# Mutating a minibinder against a UspA family protein

The target is a nucleotide-binding universal stress protein of the UspA family, from Primorskyibacter flagellatus.

Target sequence: MFTNILVAVDGSEHSRRAVRYASDVAEKYKASLHIVHAPQIEIETLSLGSGSLGVLPTHERIEALGRPVMEKALAWAKDAGHEAEATSILTGDTTESILGYAEQNGVDLIVSGSRGLGNLRGLLQGSISQKLTAHSSCPVLTVR

Starting minibinder: SLVVRLADELLRRFPDSEDVRRIVEAVFEAAKGGAGAEEYAARAIELLQRFMQKNAFRLSEESKKLLDKLRLEAVSLGKELKRRREAAEANQ

A model of the two together, with the target as the first chain:
């Protein structure tokens, strides 16, 4: 049924469980596993002329911010017995970048935690998982 | 100037990209320093960020470095244009 599975991670306990489920499903279907992470970034405001804009960090800085989370996720997948086929540290809006990656890579299942870092434990579904569910063209598996 | 040379290099790498053409046009207009130059710098920065966000996962490390370097130079240009405008206004 599935050939290319994406798991979106943020380093939380929900993301650890998401990787374990994604790895298990990928093994059962002999599917490729993609691990993606969109780091939390600080956007600085620059005022020019009569307007303003947000200035993002460099790609190298964003990759450095995301590297520890990606290393954890790779270890979780390896411990679960299904190594990732590909990894990507994404830039820009989290939902848009995950969905864009999924489309470009033929992803047919997206796996995510039900909430990320900073959400109240067990009380609320995170905004990323809500947006993925609402906007994805493929099935989304939300792991609690 | 460095910002113009980096924009030329970007165009050489992506000669058929309309997105890149628009970036380069905004950089050149900002570099001229005339009316609206700060807005052109802002546009160049926004377009560069959008291009990186859309394409980063398929770009070479060298291309990503070029895009970031050009964007940082566009930020520097925008700040310099703003500083010059503010100085001119203070002298009136």
């Amino acid at each position: 049924m599935f050939t290319n599975i994406l798991v979106a991670v943020d380093g939380s306990e929900h993301s650890r469980r998401a990787v374990r489920y994604a790895s298990d499903v990928a093994e059962k279907y002999k599917a490729s596993l993609h691990i993606v992470h969109a780091p939390q970034i600080e956007i600085e405001t620059l005022s020019l002329g009569s307007g303003s804009l947000g200035v993002l960090p460099t790609h190298e800085r964003i990759e450095a911010l995301g590297r520890p989370v990606m290393e954890k996720a790779l270890a979780w997948a390896k411990d679960a017995g299904h190594e990732a086929e590909a990894t990507s540290i994404l830039t820009g809006d989290t939902t848009e970048s995950i969905l864009g990656y999924a489309e470009q890579n033929g992803v047919d299942l997206i796996v995510s935690g039900s909430r990320g870092l900073g959400n109240l434990r067990g009380l609320l579904q995170g905004s990323i998982s809500q947006k993925l569910t609402a906007h994805s063209s493929c099935p989304v598996l939300t792991v609690r | 100037s460095l910002v113009v040379r980096l924009a030329d290099e970007l165009l050489r790498r992506f000669p058929d990209s309309e997105d890149v053409r628009r970036i380069v046009e905004a950089v050149f207009e900002a570099a001229k320093g005339g009316a609206g130059a700060e807005e052109y710098a802002a546009r160049a920065i926004e377009l560069l960020q959008r291009f990186m966000q859309k394409n980063a996962f398929r770009l070479s490390e060298e291309s990503k470095k070029l895009l970031d370097k050009l964007r940082l130079e566009a930020v520097s240009l925008g700040k310099e244009l703003k500083r010059r405008r503010e100085a001119a206004e203070a002298n009136q």

All structures and binding effects described here are computed, not measured.

## Helix 4 and the target's Leu56 to Glu63 stretch

The first candidate, lysine 64 to asparagine in the binder's helix 4, is predicted to bind about as tightly as the starting design, which remains the incumbent. Asparagine keeps lysine's hydrogen bond and packing with the target's His59 but loses the salt bridge to Glu63, so that bridge appears dispensable.

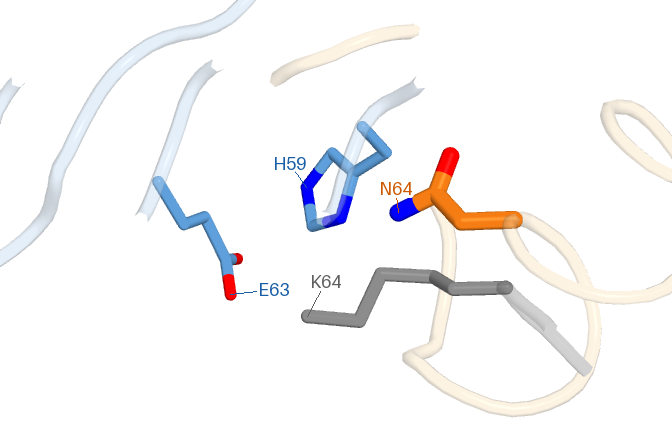
Lysine 64 to asparagine near the target's His59 and Glu63, with the old side chain gray, the new one orange and target residues blue. These views use one predicted model apiece and draw its polar contacts as dashes; only those that persist from model to model count as bonds in the text.

With arginine 71 to glutamate, in the same helix, predicted binding is far weaker than the incumbent's. Arginine hydrogen bonds to the backbone of the target's Leu56 and Pro57, whereas the mutant cannot be placed reliably on the target. Glutamate cannot donate hydrogen bonds to backbone carbonyls, a likely reason for the loss.

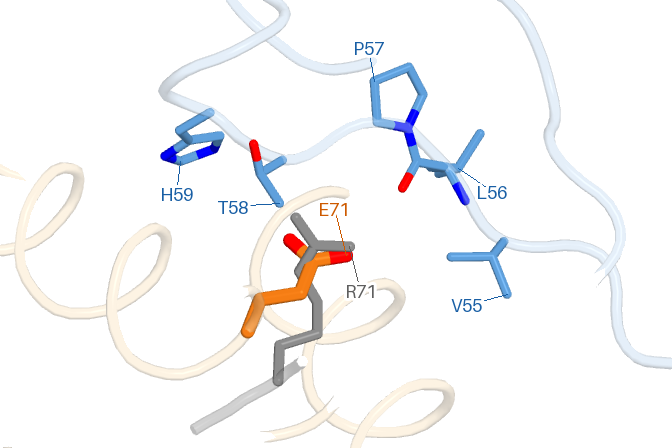
Arginine 71 to glutamate beside target residues Val55 through His59.

## The loop between helices 3 and 4, and positions elsewhere

Modelling arginine 58 to lysine suggests essentially unchanged binding. Both side chains are positively charged and only graze the target's Gln104 from this binder loop. Arg58 stays.

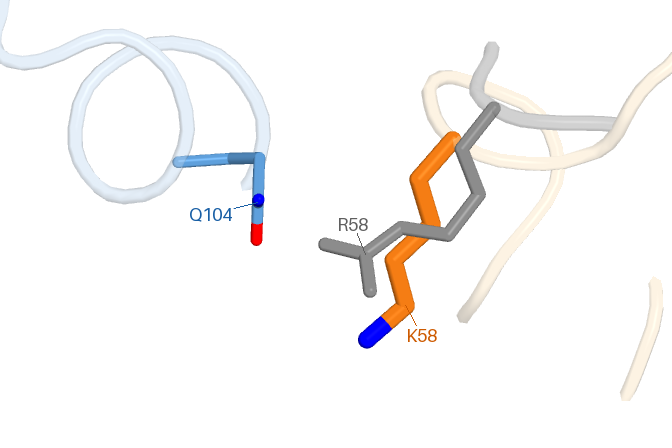
Arginine 58 to lysine near the target's Gln104.

After glutamate 25 to alanine, in helix 2, predicted binding rises, and this candidate becomes the incumbent. Neither residue makes lasting contact with the target. Elsewhere, the binder's Phe57 stops packing on Gln104 and its Lys64 loses the salt bridge to Glu63. The contacts do not explain the gain.

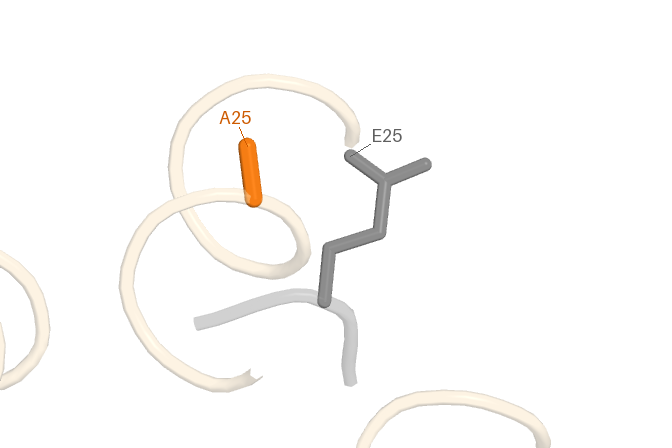
Glutamate 25 to alanine, with no target residue close enough to draw.

The sequence containing phenylalanine 57 to glutamate is predicted to bind far more loosely. In the incumbent, this loop's aromatic ring rests on the target's Gly100; with glutamate, no dependable bound arrangement emerges. A negative charge may be costly here, against a target helix that already carries Glu96.

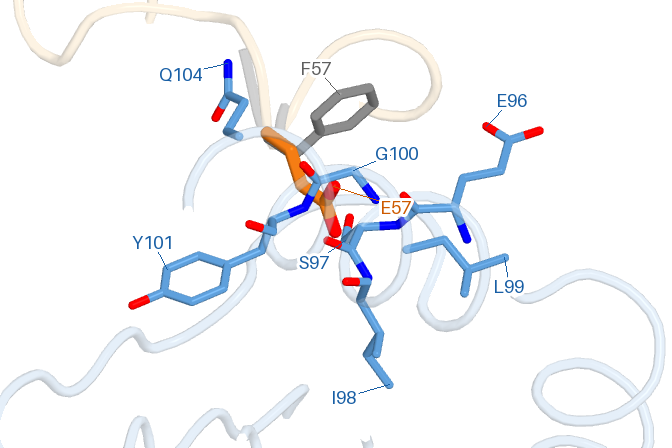
Phenylalanine 57 to glutamate, laid onto the earlier design's pose beside target residues Glu96 through Tyr101 and Gln104.

The candidate with lysine 65 to methionine, in helix 4, is expected to bind about as strongly as the incumbent. Lysine only brushes the target's His59 and Glu60, while methionine packs against His59. The added contact brings no evident benefit and is not kept.

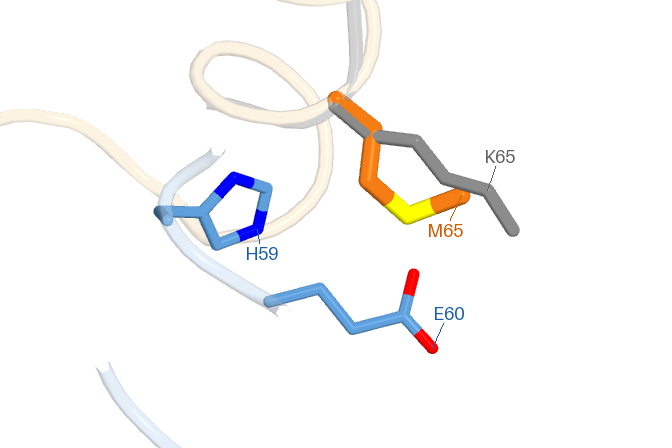
Lysine 65 to methionine near the target's His59 and Glu60.

Modelling alanine 56 to glutamine, back in the loop, suggests better binding, making this the new incumbent. Alanine scarcely reaches the target's Thr91, Gly92 and Ser97. The longer, polar glutamine hydrogen bonds to both the backbone and side chain of Thr91. The binder's Phe57 also gains packing on Leu90, Tyr101 and Gln104, although its Gln53 loses packing on the target's Leu56 and a backbone hydrogen bond with Asp93. The gain may come from better seating of the whole loop.

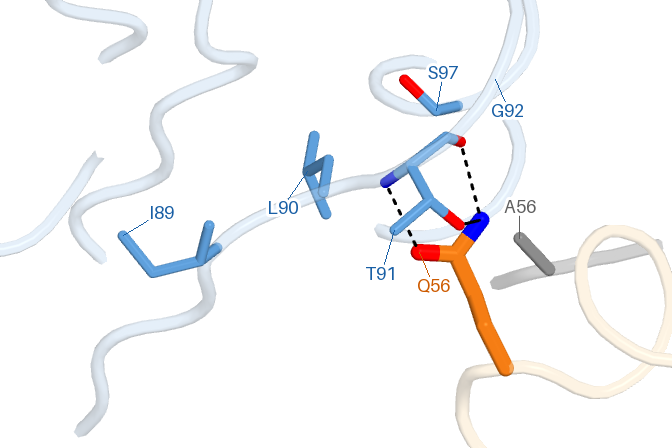
Alanine 56 to glutamine beside target residues Ile89 through Gly92 and Ser97.

After lysine 65 to leucine, predicted binding moves neither up nor down. In the current incumbent, lysine forms a salt bridge with the target's Glu60, which leucine replaces with packing on the same residue. As with methionine, charge seems optional here. Lys65 stays.

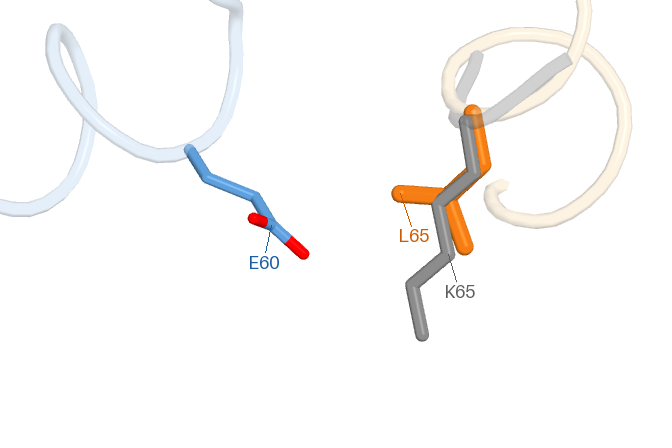
Lysine 65 to leucine beside the target's Glu60.

## Helices 3 and 4 along the target's Leu46 to Leu56 stretch and Thr91

The sequence containing glutamine 49 to methionine, in helix 3, is predicted to bind more loosely. Glutamine hydrogen bonds to the backbone of the target's Gly54 and Leu56 and packs on Leu56. Methionine packs on Val55 and Leu56 but makes neither hydrogen bond. The binder's Asp68 gains contacts with His59 and Glu60, while its Val75 leaves Val55. Packing seems a poor substitute for an amide that pairs with the target's backbone.

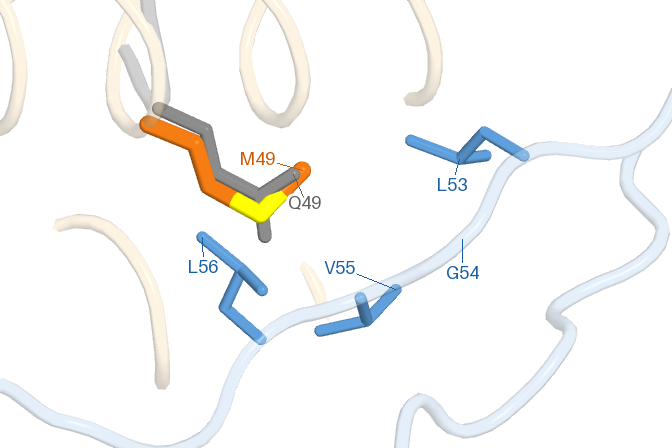
Glutamine 49 to methionine beside target residues Leu53 through Leu56.

With valine 75 to leucine, in helix 4, computed binding roughly matches the incumbent's. Both hydrophobic side chains pack on the target's Val55, and the binder's Glu39 picks up contact with Gly49. The extra carbon fits without clear advantage, so Val75 stays.

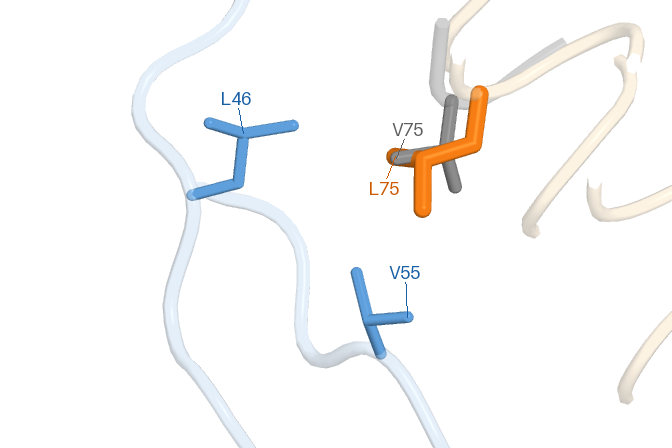
Valine 75 to leucine near the target's Leu46 and Val55.

Modelling glutamine 53 to histidine, in helix 3, suggests little change in binding. Glutamine packs on the target's Gly92, whereas histidine hydrogen bonds to the backbone of Thr91. The exchange appears even, and the incumbent stands.

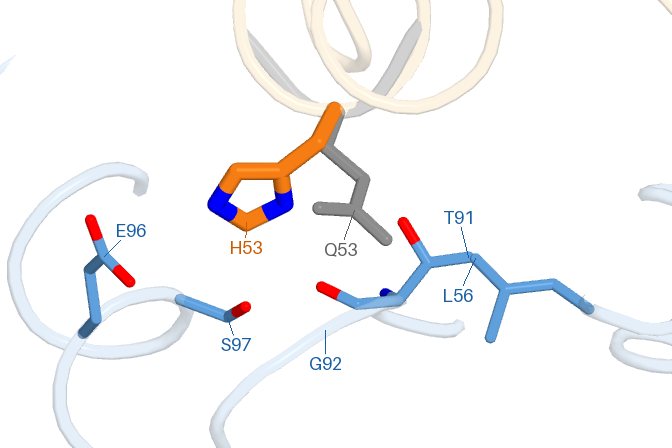
Glutamine 53 to histidine near the target's Leu56, Thr91 and Gly92.

After alanine 42 to isoleucine, also in helix 3, predicted binding stays level. Alanine packs on the target's Leu48; isoleucine adds Gly51, Ser52 and Leu53. The binder's Glu39 gains a hydrogen bond to Ser50, and its Val75 packs on Leu46. More contact does not necessarily improve a prediction, and Ala42 stays.

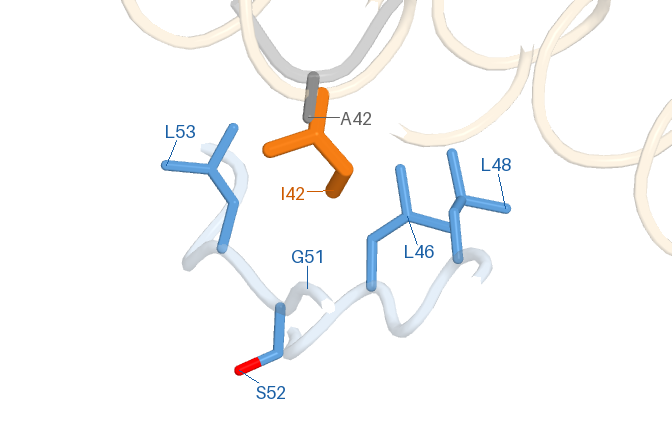
Alanine 42 to isoleucine among the target's Leu46, Leu48, Gly51, Ser52 and Leu53.

The sequence containing glutamine 49 to phenylalanine is predicted to bind far more loosely. The ring still packs on the target's Leu56, but both backbone hydrogen bonds vanish, as they do with methionine. The binder's Gln56 also loses its bond to the Thr91 side chain. The rigid bulk may compound the loss of the amide by disturbing its neighbours.

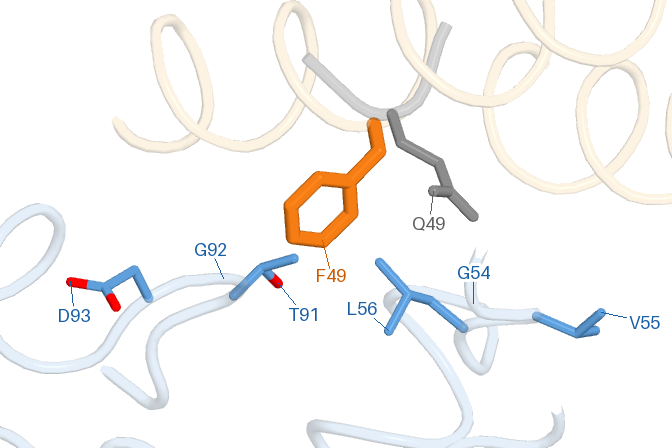
Glutamine 49 to phenylalanine near target residues Gly54 through Leu56 and Thr91 through Asp93.

## Around the target's Thr91, Tyr101 and Thr58

The candidate with glutamine 53 to leucine is expected to bind more strongly and becomes the incumbent. Where glutamine touches the target's Gly92, leucine packs on Leu56 and Thr91. Since histidine makes no clear difference here, nonpolar packing between these two target segments plausibly explains the gain. It comes even though the binder's Gln56 loses its bond to the Thr91 side chain.

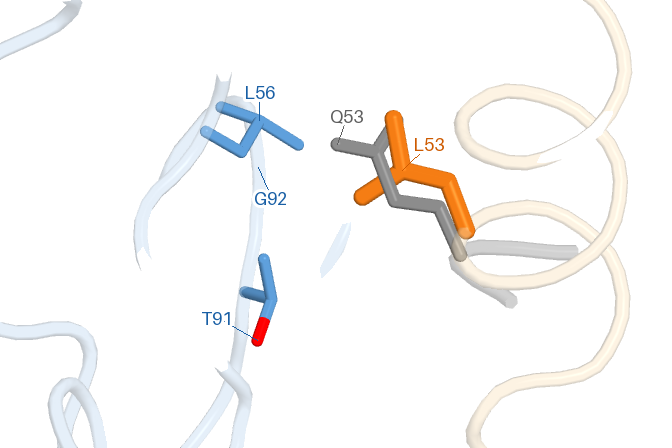
Glutamine 53 to leucine near the target's Leu56, Thr91 and Gly92.

Modelling phenylalanine 57 to asparagine suggests essentially unchanged binding. The ring packs on the target's Leu90, Gly100, Tyr101 and Gln104, while asparagine touches only Tyr101. Glutamate's failure may therefore reflect its charge more than the missing ring, although that mutation is made before Gln56 and Leu53 join the binder. Phe57 stays.

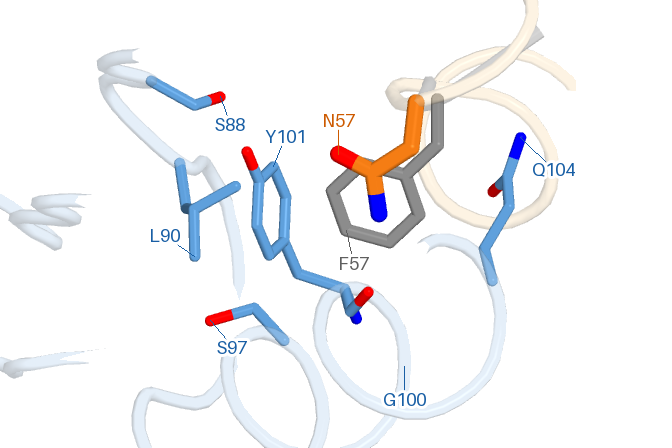
Phenylalanine 57 to asparagine near the target's Leu90, Gly100, Tyr101 and Gln104.

After aspartate 68 to serine, in helix 4, predicted binding falls sharply. Aspartate packs on the target's Thr58 and hydrogen bonds to the backbone of His59. Serine only skims His59 and Glu60, and the binder's Val75 loses its packing on Val55. Serine is probably too short to replace the carboxylate as a backbone anchor.

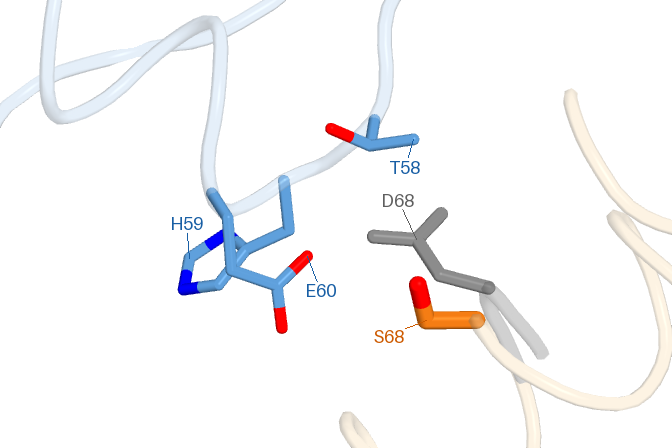
Aspartate 68 to serine beside the target's Thr58, His59 and Glu60.

## What the target wants from a binder

The best design carries glutamate 25 to alanine, alanine 56 to glutamine and glutamine 53 to leucine. Its interface is confidently modelled, and its predicted binding is far better than the starting design's.

Final minibinder: SLVVRLADELLRRFPDSEDVRRIVAAVFEAAKGGAGAEEYAARAIELLQRFMLKNQFRLSEESKKLLDKLRLEAVSLGKELKRRREAAEANQ

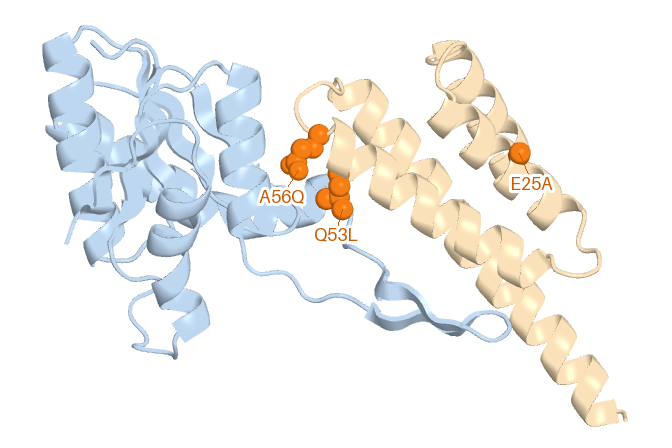
The final complex, with the target pale blue, the binder pale orange and side chains that differ from the start as orange spheres.

The predictions favor polar side chains that grip the target's backbone from Gly54 to His59: an amide at binder position 49, arginine at 71 and aspartate at 68. Near the target's Thr91, they favor hydrophobic leucine at 53 and hydrogen-bonding glutamine at 56. Alanine at 25 is also favored, for reasons the contacts leave open.

Around this core, the binder's Ala42, Ile45, Glu46, Val75 and Lys79 pack on the target's Leu46, Leu48, Leu53 and Val55, while its Glu38 and Lys82 add backbone hydrogen bonds. Of these, only 42 and 75 are varied, and neither gains from more bulk. Binder positions 58, 64 and 65 tolerate the mutations tried, and 57 accepts an aromatic ring or a neutral amide.

The predictions argue against glutamate at 57 or 71, shortening Asp68 to serine, and trading the hydrogen bonds of Gln49 for hydrophobic bulk.